Antibody substitutions against a DUF4873 domain-containing protein

The target was a DUF4873 domain-containing protein from an Actinomycetes bacterium: MSSYVGPAQLVLPDHTCEVEVNLHEFVDLTDALQSHWRGVVMNASFEPAEVVEVHIRIPGRGEAPASLAARRLVGNGLPPFRAS

The starting antibody Fv, with its heavy and light chains each numbered sequentially, was: VH: QVQLPESGPRLVKPSETLSLTCSVSGESINNVDYFWTWIRQHPGKGLEWIGNIYFGRYTYYSPSLKTRLTISIDTSKNQFYLRLNSATAADTAVYYCARVHDHFLSVYDGEDASVVWGQGTTVTVSS VL: DIVMTQSPLSLPVTPGEPASISCRSSQSLLLSPGSNLLDWYLQKPGQSPQLLIYLASKRASGVPDRFSGSGSGTYFTLKISRVEAEDVGVYYCMQSLQSPPTFGQGTKVEIK

Structure prediction before any mutation:
Amino acid sequence: MSSYVGPAQLVLPDHTCEVEVNLHEFVDLTDALQSHWRGVVMNASFEPAEVVEVHIRIPGRGEAPASLAARRLVGNGLPPFRAS
Amino acid sequence: QVQLPESGPRLVKPSETLSLTCSVSGESINNVDYFWTWIRQHPGKGLEWIGNIYFGRYTYYSPSLKTRLTISIDTSKNQFYLRLNSATAADTAVYYCARVHDHFLSVYDGEDASVVWGQGTTVTVSS
Amino acid sequence: DIVMTQSPLSLPVTPGEPASISCRSSQSLLLSPGSNLLDWYLQKPGQSPQLLIYLASKRASGVPDRFSGSGSGTYFTLKISRVEAEDVGVYYCMQSLQSPPTFGQGTKVEIK
Repeated sequence: MSSYVGPAQLVLPDHTCEVEVNLHEFVDLTDALQSHWRGVVMNASFEPAEVVEVHIRIPGRGEAPASLAARRLVGNGLPPFRAS
Repeated sequence: QVQLPESGPRLVKPSETLSLTCSVSGESINNVDYFWTWIRQHPGKGLEWIGNIYFGRYTYYSPSLKTRLTISIDTSKNQFYLRLNSATAADTAVYYCARVHDHFLSVYDGEDASVVWGQGTTVTVSS
Repeated sequence: DIVMTQSPLSLPVTPGEPASISCRSSQSLLLSPGSNLLDWYLQKPGQSPQLLIYLASKRASGVPDRFSGSGSGTYFTLKISRVEAEDVGVYYCMQSLQSPPTFGQGTKVEIK
């Protein structure tokens, strides 16, 4: 399974934060629509009580939309850290 | 304190839709920390995971059931639902809902895992 | 799917004696060094299942310390240091590392 531990940019509606993340891809080989990725923001001081739509940007790799609540990130499809 | 009673028809005819409701009390179902889960147990047999909903929006289904299965949530009623189309006798089981903590987080942030189960409801699929 | 195989499937026990149940997975359950996504559940007669052990070795809240879990990779063990009458029921191991989550077939523990 693909994973990423390291620096990232958390792009919020009104600002961007430099963060450390730990993300894992959960692949469903029989149904790609059930594939997703999720993880935590390890050094967050921003912990929204309600779900906020954000982008997560991984240096040198990619960017993906995500849902953030508290310290949790979740996204569907290809994770932002997947190298080709 | 947190309770998850299951409800719905106890008898379902073959080819009809099996529909169940899990009513959550003691906390908000809009808690993103949990997988809101359905599990069943066939007569005299073990446990089988059916599917869940996570973050209020991401659904995951058992491969053997996914073509017939829908799990949904209504946060205003504090309930989540199981629909299983085209029921057959093989769907006869005790159905449980459960609140499952994301065990992935406990590896990385030290939070304890927990699972709260409903009491279970027996559904028989028979003509 | 990851197949979970329990042994034994039936375990008659004498109160006060130790008991041991094993669980083997068809693939490694190691998430990270020292962390395995393997849980143990107990279903007492007439009750819903309850979580006993998570991450292979951590006791859930309220679980007596006579229960312990161990193992890594593909082989795991649940031990009861001194069986009590209230410990009867069916024990299941379960993996949640790969979708779908899967259970072992269960081990029925009963007083002989």

Every structure and binding effect here was a prediction model's plausible guess, and none was measured.

1. The first mutant changed heavy aspartate 102, which formed a salt bridge with target Arg38, to tyrosine. It was a far poorer predicted binder than the starting design, our initial baseline. The model could not place it reliably, suggesting that Arg38 needed its negatively charged partner.

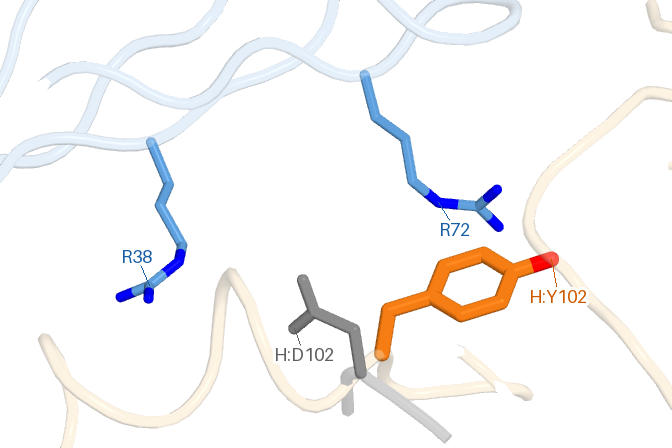
Heavy aspartate 102 to tyrosine near target Arg38 and Arg72, with the old side chain gray, the new one orange and target residues blue. Here and below, any dashes link polar atoms that lie close in one sampled model; the text follows the consensus of the predictions, so the two can differ.

2. Next came heavy tyrosine 58 to glutamate and heavy leucine 105 to arginine. The tyrosine had hydrogen-bonded to target Ser67 and rested against Val74 and Asn76; the leucine had touched target Val40 and Arg72. The pair was predicted to diminish binding greatly. Heavy Glu58 hydrogen-bonded to target Asn76 but lost Ser67, while heavy Arg105 sat beside target Arg72. Charge repulsion and the missing ring may both have contributed.

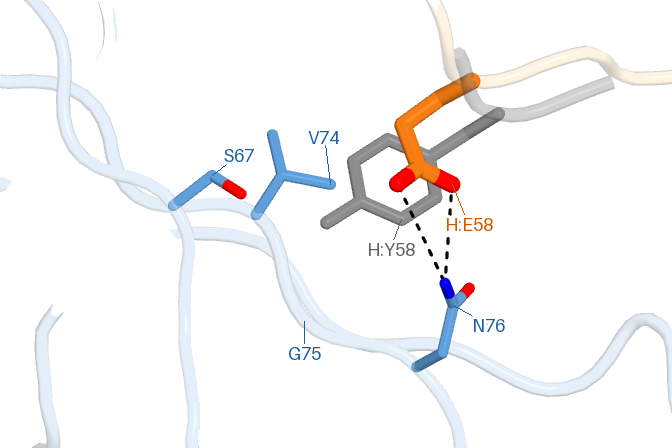
Heavy tyrosine 58 to glutamate, with target Ser67, Val74 and Asn76.

3. In CDR-L3, light leucine 97, which only grazed target Phe26, went to phenylalanine. By the score, this was far inferior. The ring found no stable contact and the antibody shifted on the target, perhaps because the original arrangement could not accommodate it.

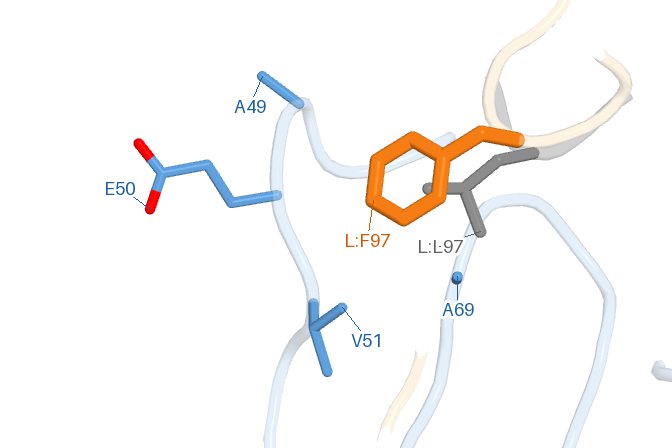
Light leucine 97 to phenylalanine, with the old binder overlaid on the new pose near target Ala49, Glu50, Val51 and Ala69.

4. This mutant combined heavy tyrosine 34 to lysine with heavy phenylalanine 55 to glutamate. The tyrosine had no consistent contact, whereas the phenylalanine lay against target Val51, Ser67, Leu68, Ala69, Arg72 and Val74. A much poorer predicted binder resulted. No dependable pose emerged; a charge on that largely nonpolar patch was a plausible cause, though the lysine could have shared the blame.

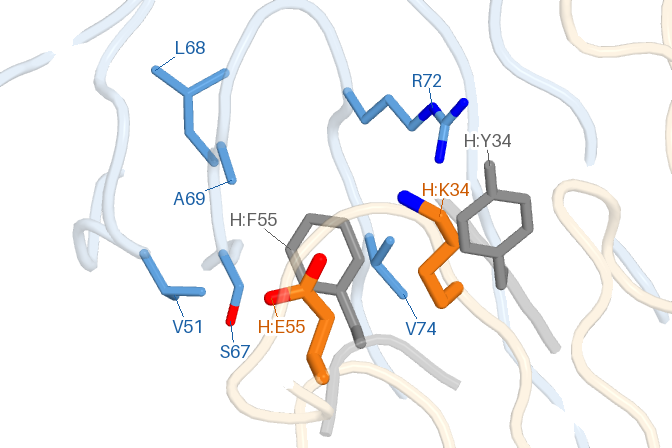
Heavy phenylalanine 55 to glutamate and tyrosine 34 to lysine, overlaid on the earlier pose near target Val51, Leu68, Ala69 and Val74.

5. Heavy tyrosine 108 to valine came with light glycine 34 to aspartate. The tyrosine had touched target Asn22 and Val40, and the glycine had no regular partner. These substitutions were predicted to boost binding, and both entered the baseline. Heavy Val108 kept the same partners, so a smaller side chain apparently sufficed, while light Asp34 made no lasting contact. Elsewhere, light Leu31 gained a backbone hydrogen bond to target His24, and heavy Leu105 lost target Val40. Neither substitution could be credited alone.

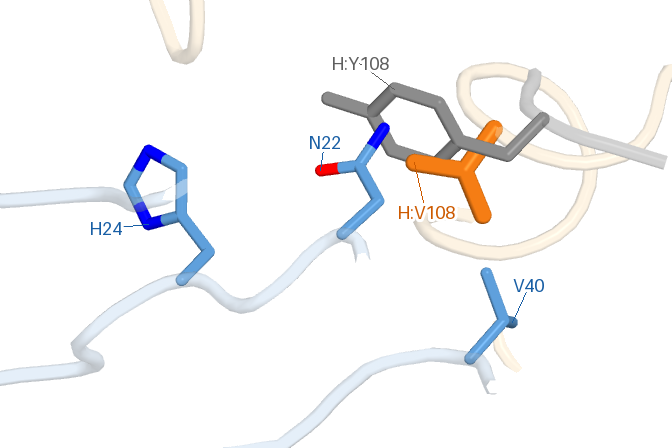
Heavy tyrosine 108 to valine, with target Asn22, His24 and Val40.

6. Three heavy substitutions followed: tyrosine 54 to phenylalanine, aspartate 102 to serine and phenylalanine 104 to tyrosine. All the old residues had contacted target Arg38, the aspartate through its salt bridge. The tyrosine also met target Val74, and the phenylalanine target His24, Phe26 and Gly39. The mutant scored as far inferior to the baseline. Its placement was uncertain, as in the first mutant, again implicating the lost charge without clearing the added or removed hydroxyl.

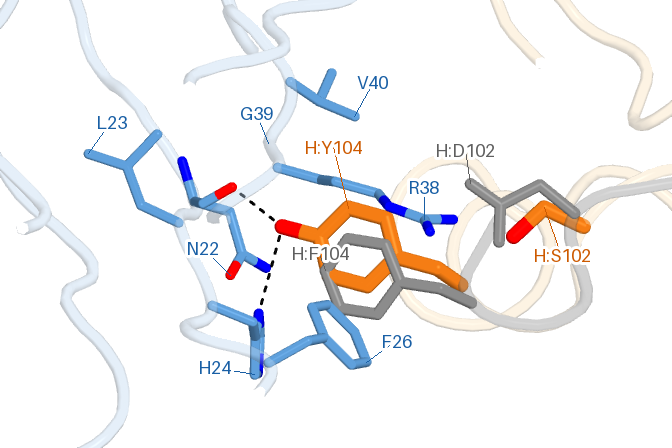
Heavy phenylalanine 104 to tyrosine and aspartate 102 to serine, with target His24, Phe26, Arg38 and Gly39.

7. Light glutamine 98, lying against target Met1 and Leu29, was changed to phenylalanine. This gave a better predicted binder and a new baseline. The ring kept both neighbors, and light Ile2 also reached target Leu29. A hydrophobic side chain probably suited these greasy residues better than a polar amide.

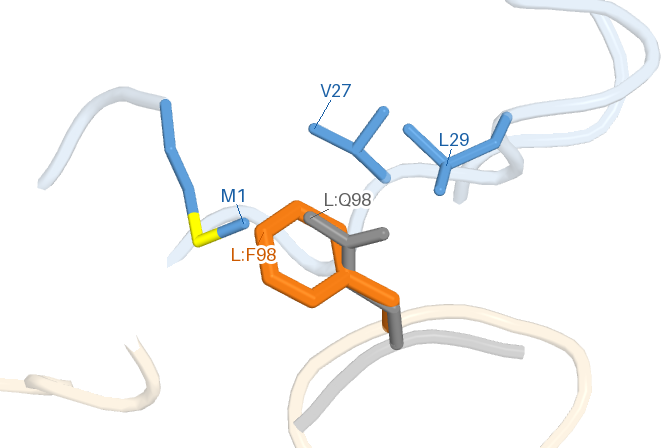
Light glutamine 98 to phenylalanine, with target Met1, Val27 and Leu29.

8. Heavy phenylalanines 35 and 104 each went to tryptophan. Both had touched target Arg38, and the latter also His24, Phe26 and Gly39. Predicted binding was essentially unchanged, so the baseline stood. Heavy Trp35 added target His36, and heavy Trp104 added target Asn22 and Leu23. However, heavy Val108 lost Asn22 and heavy Glu111 lost its salt bridge to target Arg72, so gains and losses may have canceled.

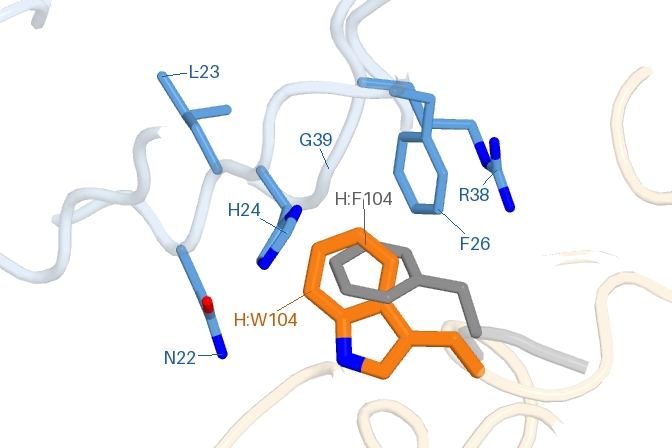
Heavy phenylalanine 104 to tryptophan, with target Asn22, Leu23, His24, Phe26 and Arg38.

9. In CDR-H2, heavy phenylalanine 55 to methionine accompanied heavy tyrosine 60 to glutamate. The phenylalanine had covered the patch around target Ala69; the tyrosine had touched target His36 and hydrogen-bonded to Asn76. Together they were predicted to diminish binding. Heavy Met55 no longer reached target Val51 or Arg72, and heavy Glu60 scarcely met His36. Broad rings seemed to cover these surfaces better than flexible chains.

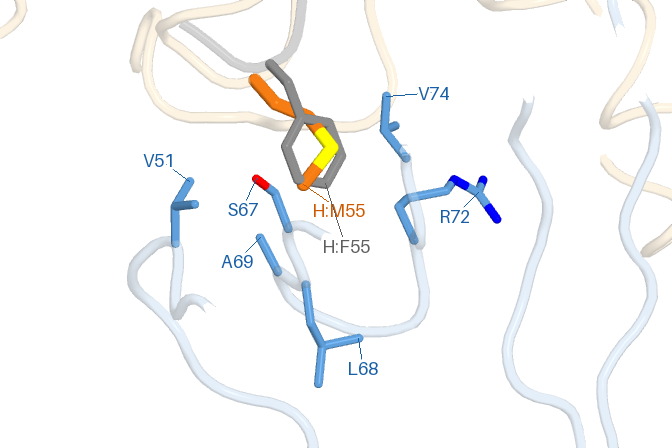
Heavy phenylalanine 55 to methionine, with target Val51, Ala69, Arg72 and Val74.

10. Heavy tyrosine 58 to isoleucine was paired with light phenylalanine 98 to methionine. The tyrosine had engaged target Ser67, Val74 and Asn76, and the phenylalanine target Met1 and Leu29. The result was inferior by the score. Light Met98 kept both partners, but heavy Ile58 kept only Val74, making the loss of the tyrosine's reach and hydrogen bond the likelier explanation.

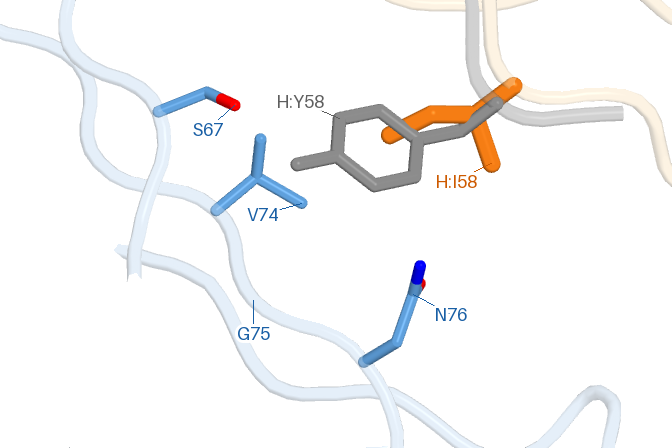
Heavy tyrosine 58 to isoleucine, with target Ser67, Val74 and Asn76.

11. Another mutant took heavy tyrosine 58 to asparagine and heavy aspartate 109 to asparagine. The tyrosine had those same contacts, and the aspartate formed a salt bridge with target Arg72. It was a poorer predicted binder. Heavy Asn58 made only a hydrogen bond to target Asn76, while neutral heavy Asn109 just brushed target Val40 and Arg72. Losing either the ring or the charge could have accounted for it.

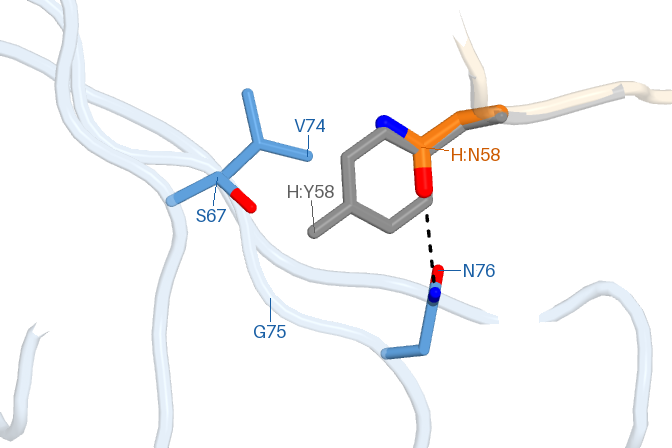
Heavy tyrosine 58 to asparagine, with target Ser67, Val74 and Asn76.

12. In CDR-H1, heavy phenylalanine 35, which rested on target Arg38, went to leucine. The model predicted diminished binding. Leucine made no persistent target contact. Since tryptophan had been tolerated here in a double mutant, an aromatic face against the arginine was probably what mattered.

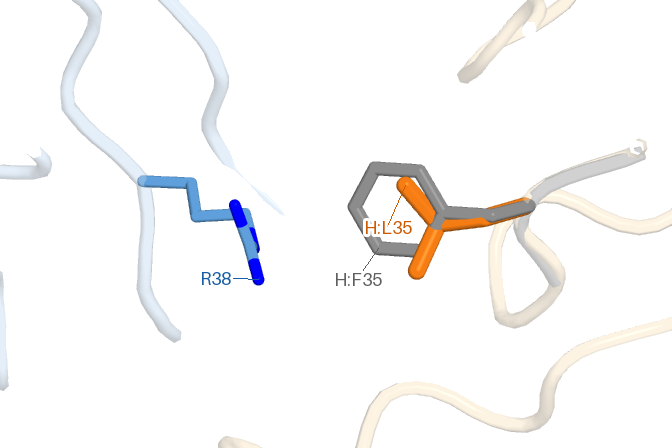
Heavy phenylalanine 35 to leucine, with target Arg38.

13. Heavy arginine 57 to lysine, heavy leucine 105 to tyrosine and light leucine 97 to methionine came together. On the target, the old residues had respectively formed a salt bridge with Glu53, touched Arg72, and touched Met1 and Phe26. By the score, the combination was inferior. Heavy Lys57 kept the bridge and heavy Tyr105 added target Arg38 and Val40, but light Met97 lost Phe26. Heavy Tyr54 also left Arg38, and heavy Asp109 lost its bridge to Arg72, so the new contacts may have displaced more useful ones.

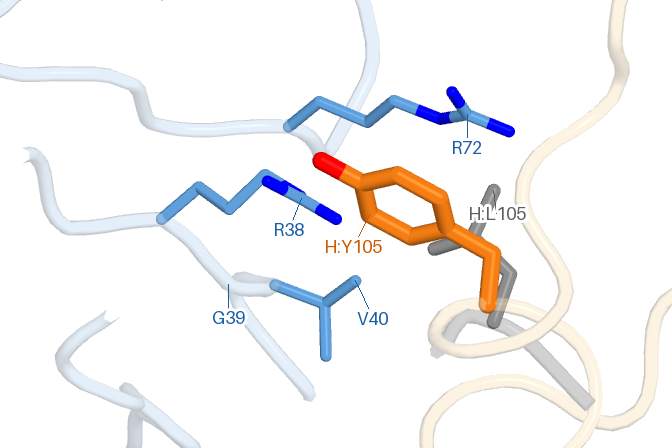
Heavy leucine 105 to tyrosine, with target Arg38, Val40 and Arg72.

14. Then came heavy histidine 103 to proline, light asparagine 36 to tyrosine and light serine 99 to valine. Only the serine had steadily engaged the target, touching Asp28 and making backbone hydrogen bonds with Val27 and Leu29. This mutant was superior by the score and became the baseline. Light Val99 lost the bond to Leu29 but kept that to Val27, and nestled against target Phe26, Val27 and Asp28. Heavy Asp109 gained a salt bridge to target Arg71. Extra nonpolar contact may have helped, though the proline and tyrosine, still without steady contacts, could have shaped their loops.

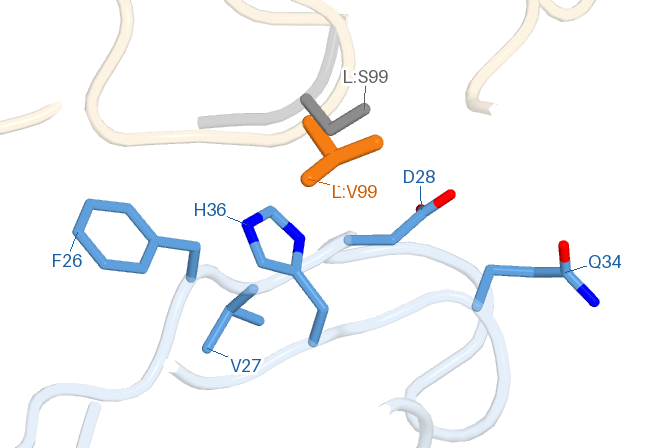
Light serine 99 to valine, with target Phe26, Val27 and Asp28.

15. Heavy tyrosine 60 to histidine joined light leucine 31 to arginine and light phenylalanine 98 to isoleucine. On the target, the tyrosine had engaged His36 and Asn76, the leucine His24, and the phenylalanine Met1 and Leu29. Binding was predicted to diminish sharply. Light Arg31 hydrogen-bonded to target Ser2, His24 and Glu25, yet heavy His60 lost Asn76, light Ile98 lost Met1, and light Val99 lost target Phe26. The new polar contacts apparently did not repay those losses.

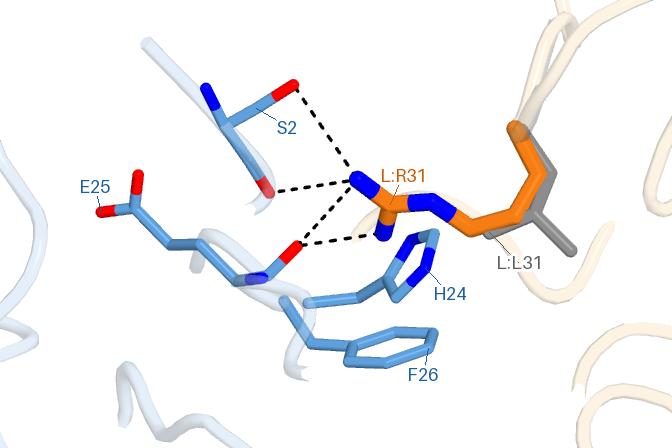
Light leucine 31 to arginine, with target Ser2, His24, Glu25 and Phe26.

The best design was mutant 14, a far better predicted binder than the start. It carried heavy Pro103 and Val108 with light Asp34, Tyr36, Phe98 and Val99: VH: QVQLPESGPRLVKPSETLSLTCSVSGESINNVDYFWTWIRQHPGKGLEWIGNIYFGRYTYYSPSLKTRLTISIDTSKNQFYLRLNSATAADTAVYYCARVHDPFLSVVDGEDASVVWGQGTTVTVSS VL: DIVMTQSPLSLPVTPGEPASISCRSSQSLLLSPDSYLLDWYLQKPGQSPQLLIYLASKRASGVPDRFSGSGSGTYFTLKISRVEAEDVGVYYCMQSLFVPPTFGQGTKVEIK

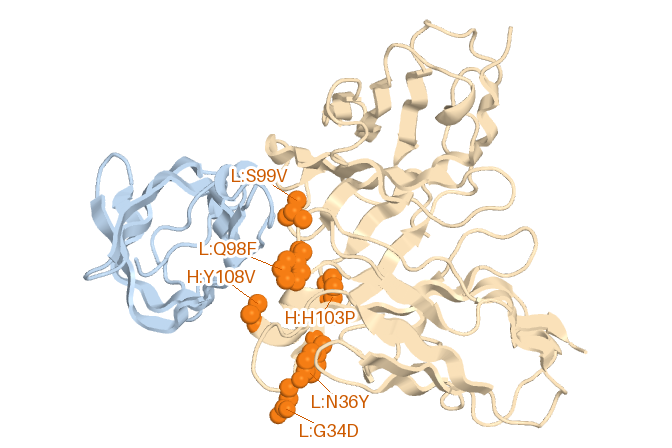
The whole final complex, with the target pale blue, the binder pale orange and side chains that differ from the start as orange spheres.

Overall, the predictions favored acidic side chains facing the target's arginines: heavy Asp102 at Arg38, heavy Asp109 at Arg71 and Arg72, and heavy Asp33 and Glu111 at Arg72. They favored aromatic rings at heavy 35 and 104 around Arg38, heavy Phe55 on the nonpolar patch around target Ala69, and heavy Tyr58 and Tyr60 hydrogen-bonding to target Ser67 and Asn76. Hydrophobic light Leu97, Phe98 and Val99 suited the target surface formed by Met1, Phe26 and Leu29, although only Phe98 was isolated as a gain.

The predictions argued against removing the charge at heavy 102, trading the contacting CDR-H1 and CDR-H2 rings for aliphatic or polar chains, and putting phenylalanine at light 97. Less certainly, they disfavored a positive charge beside target Arg72. Additional contacts brought no predicted benefit in mutants that gave up the existing salt bridges to that arginine.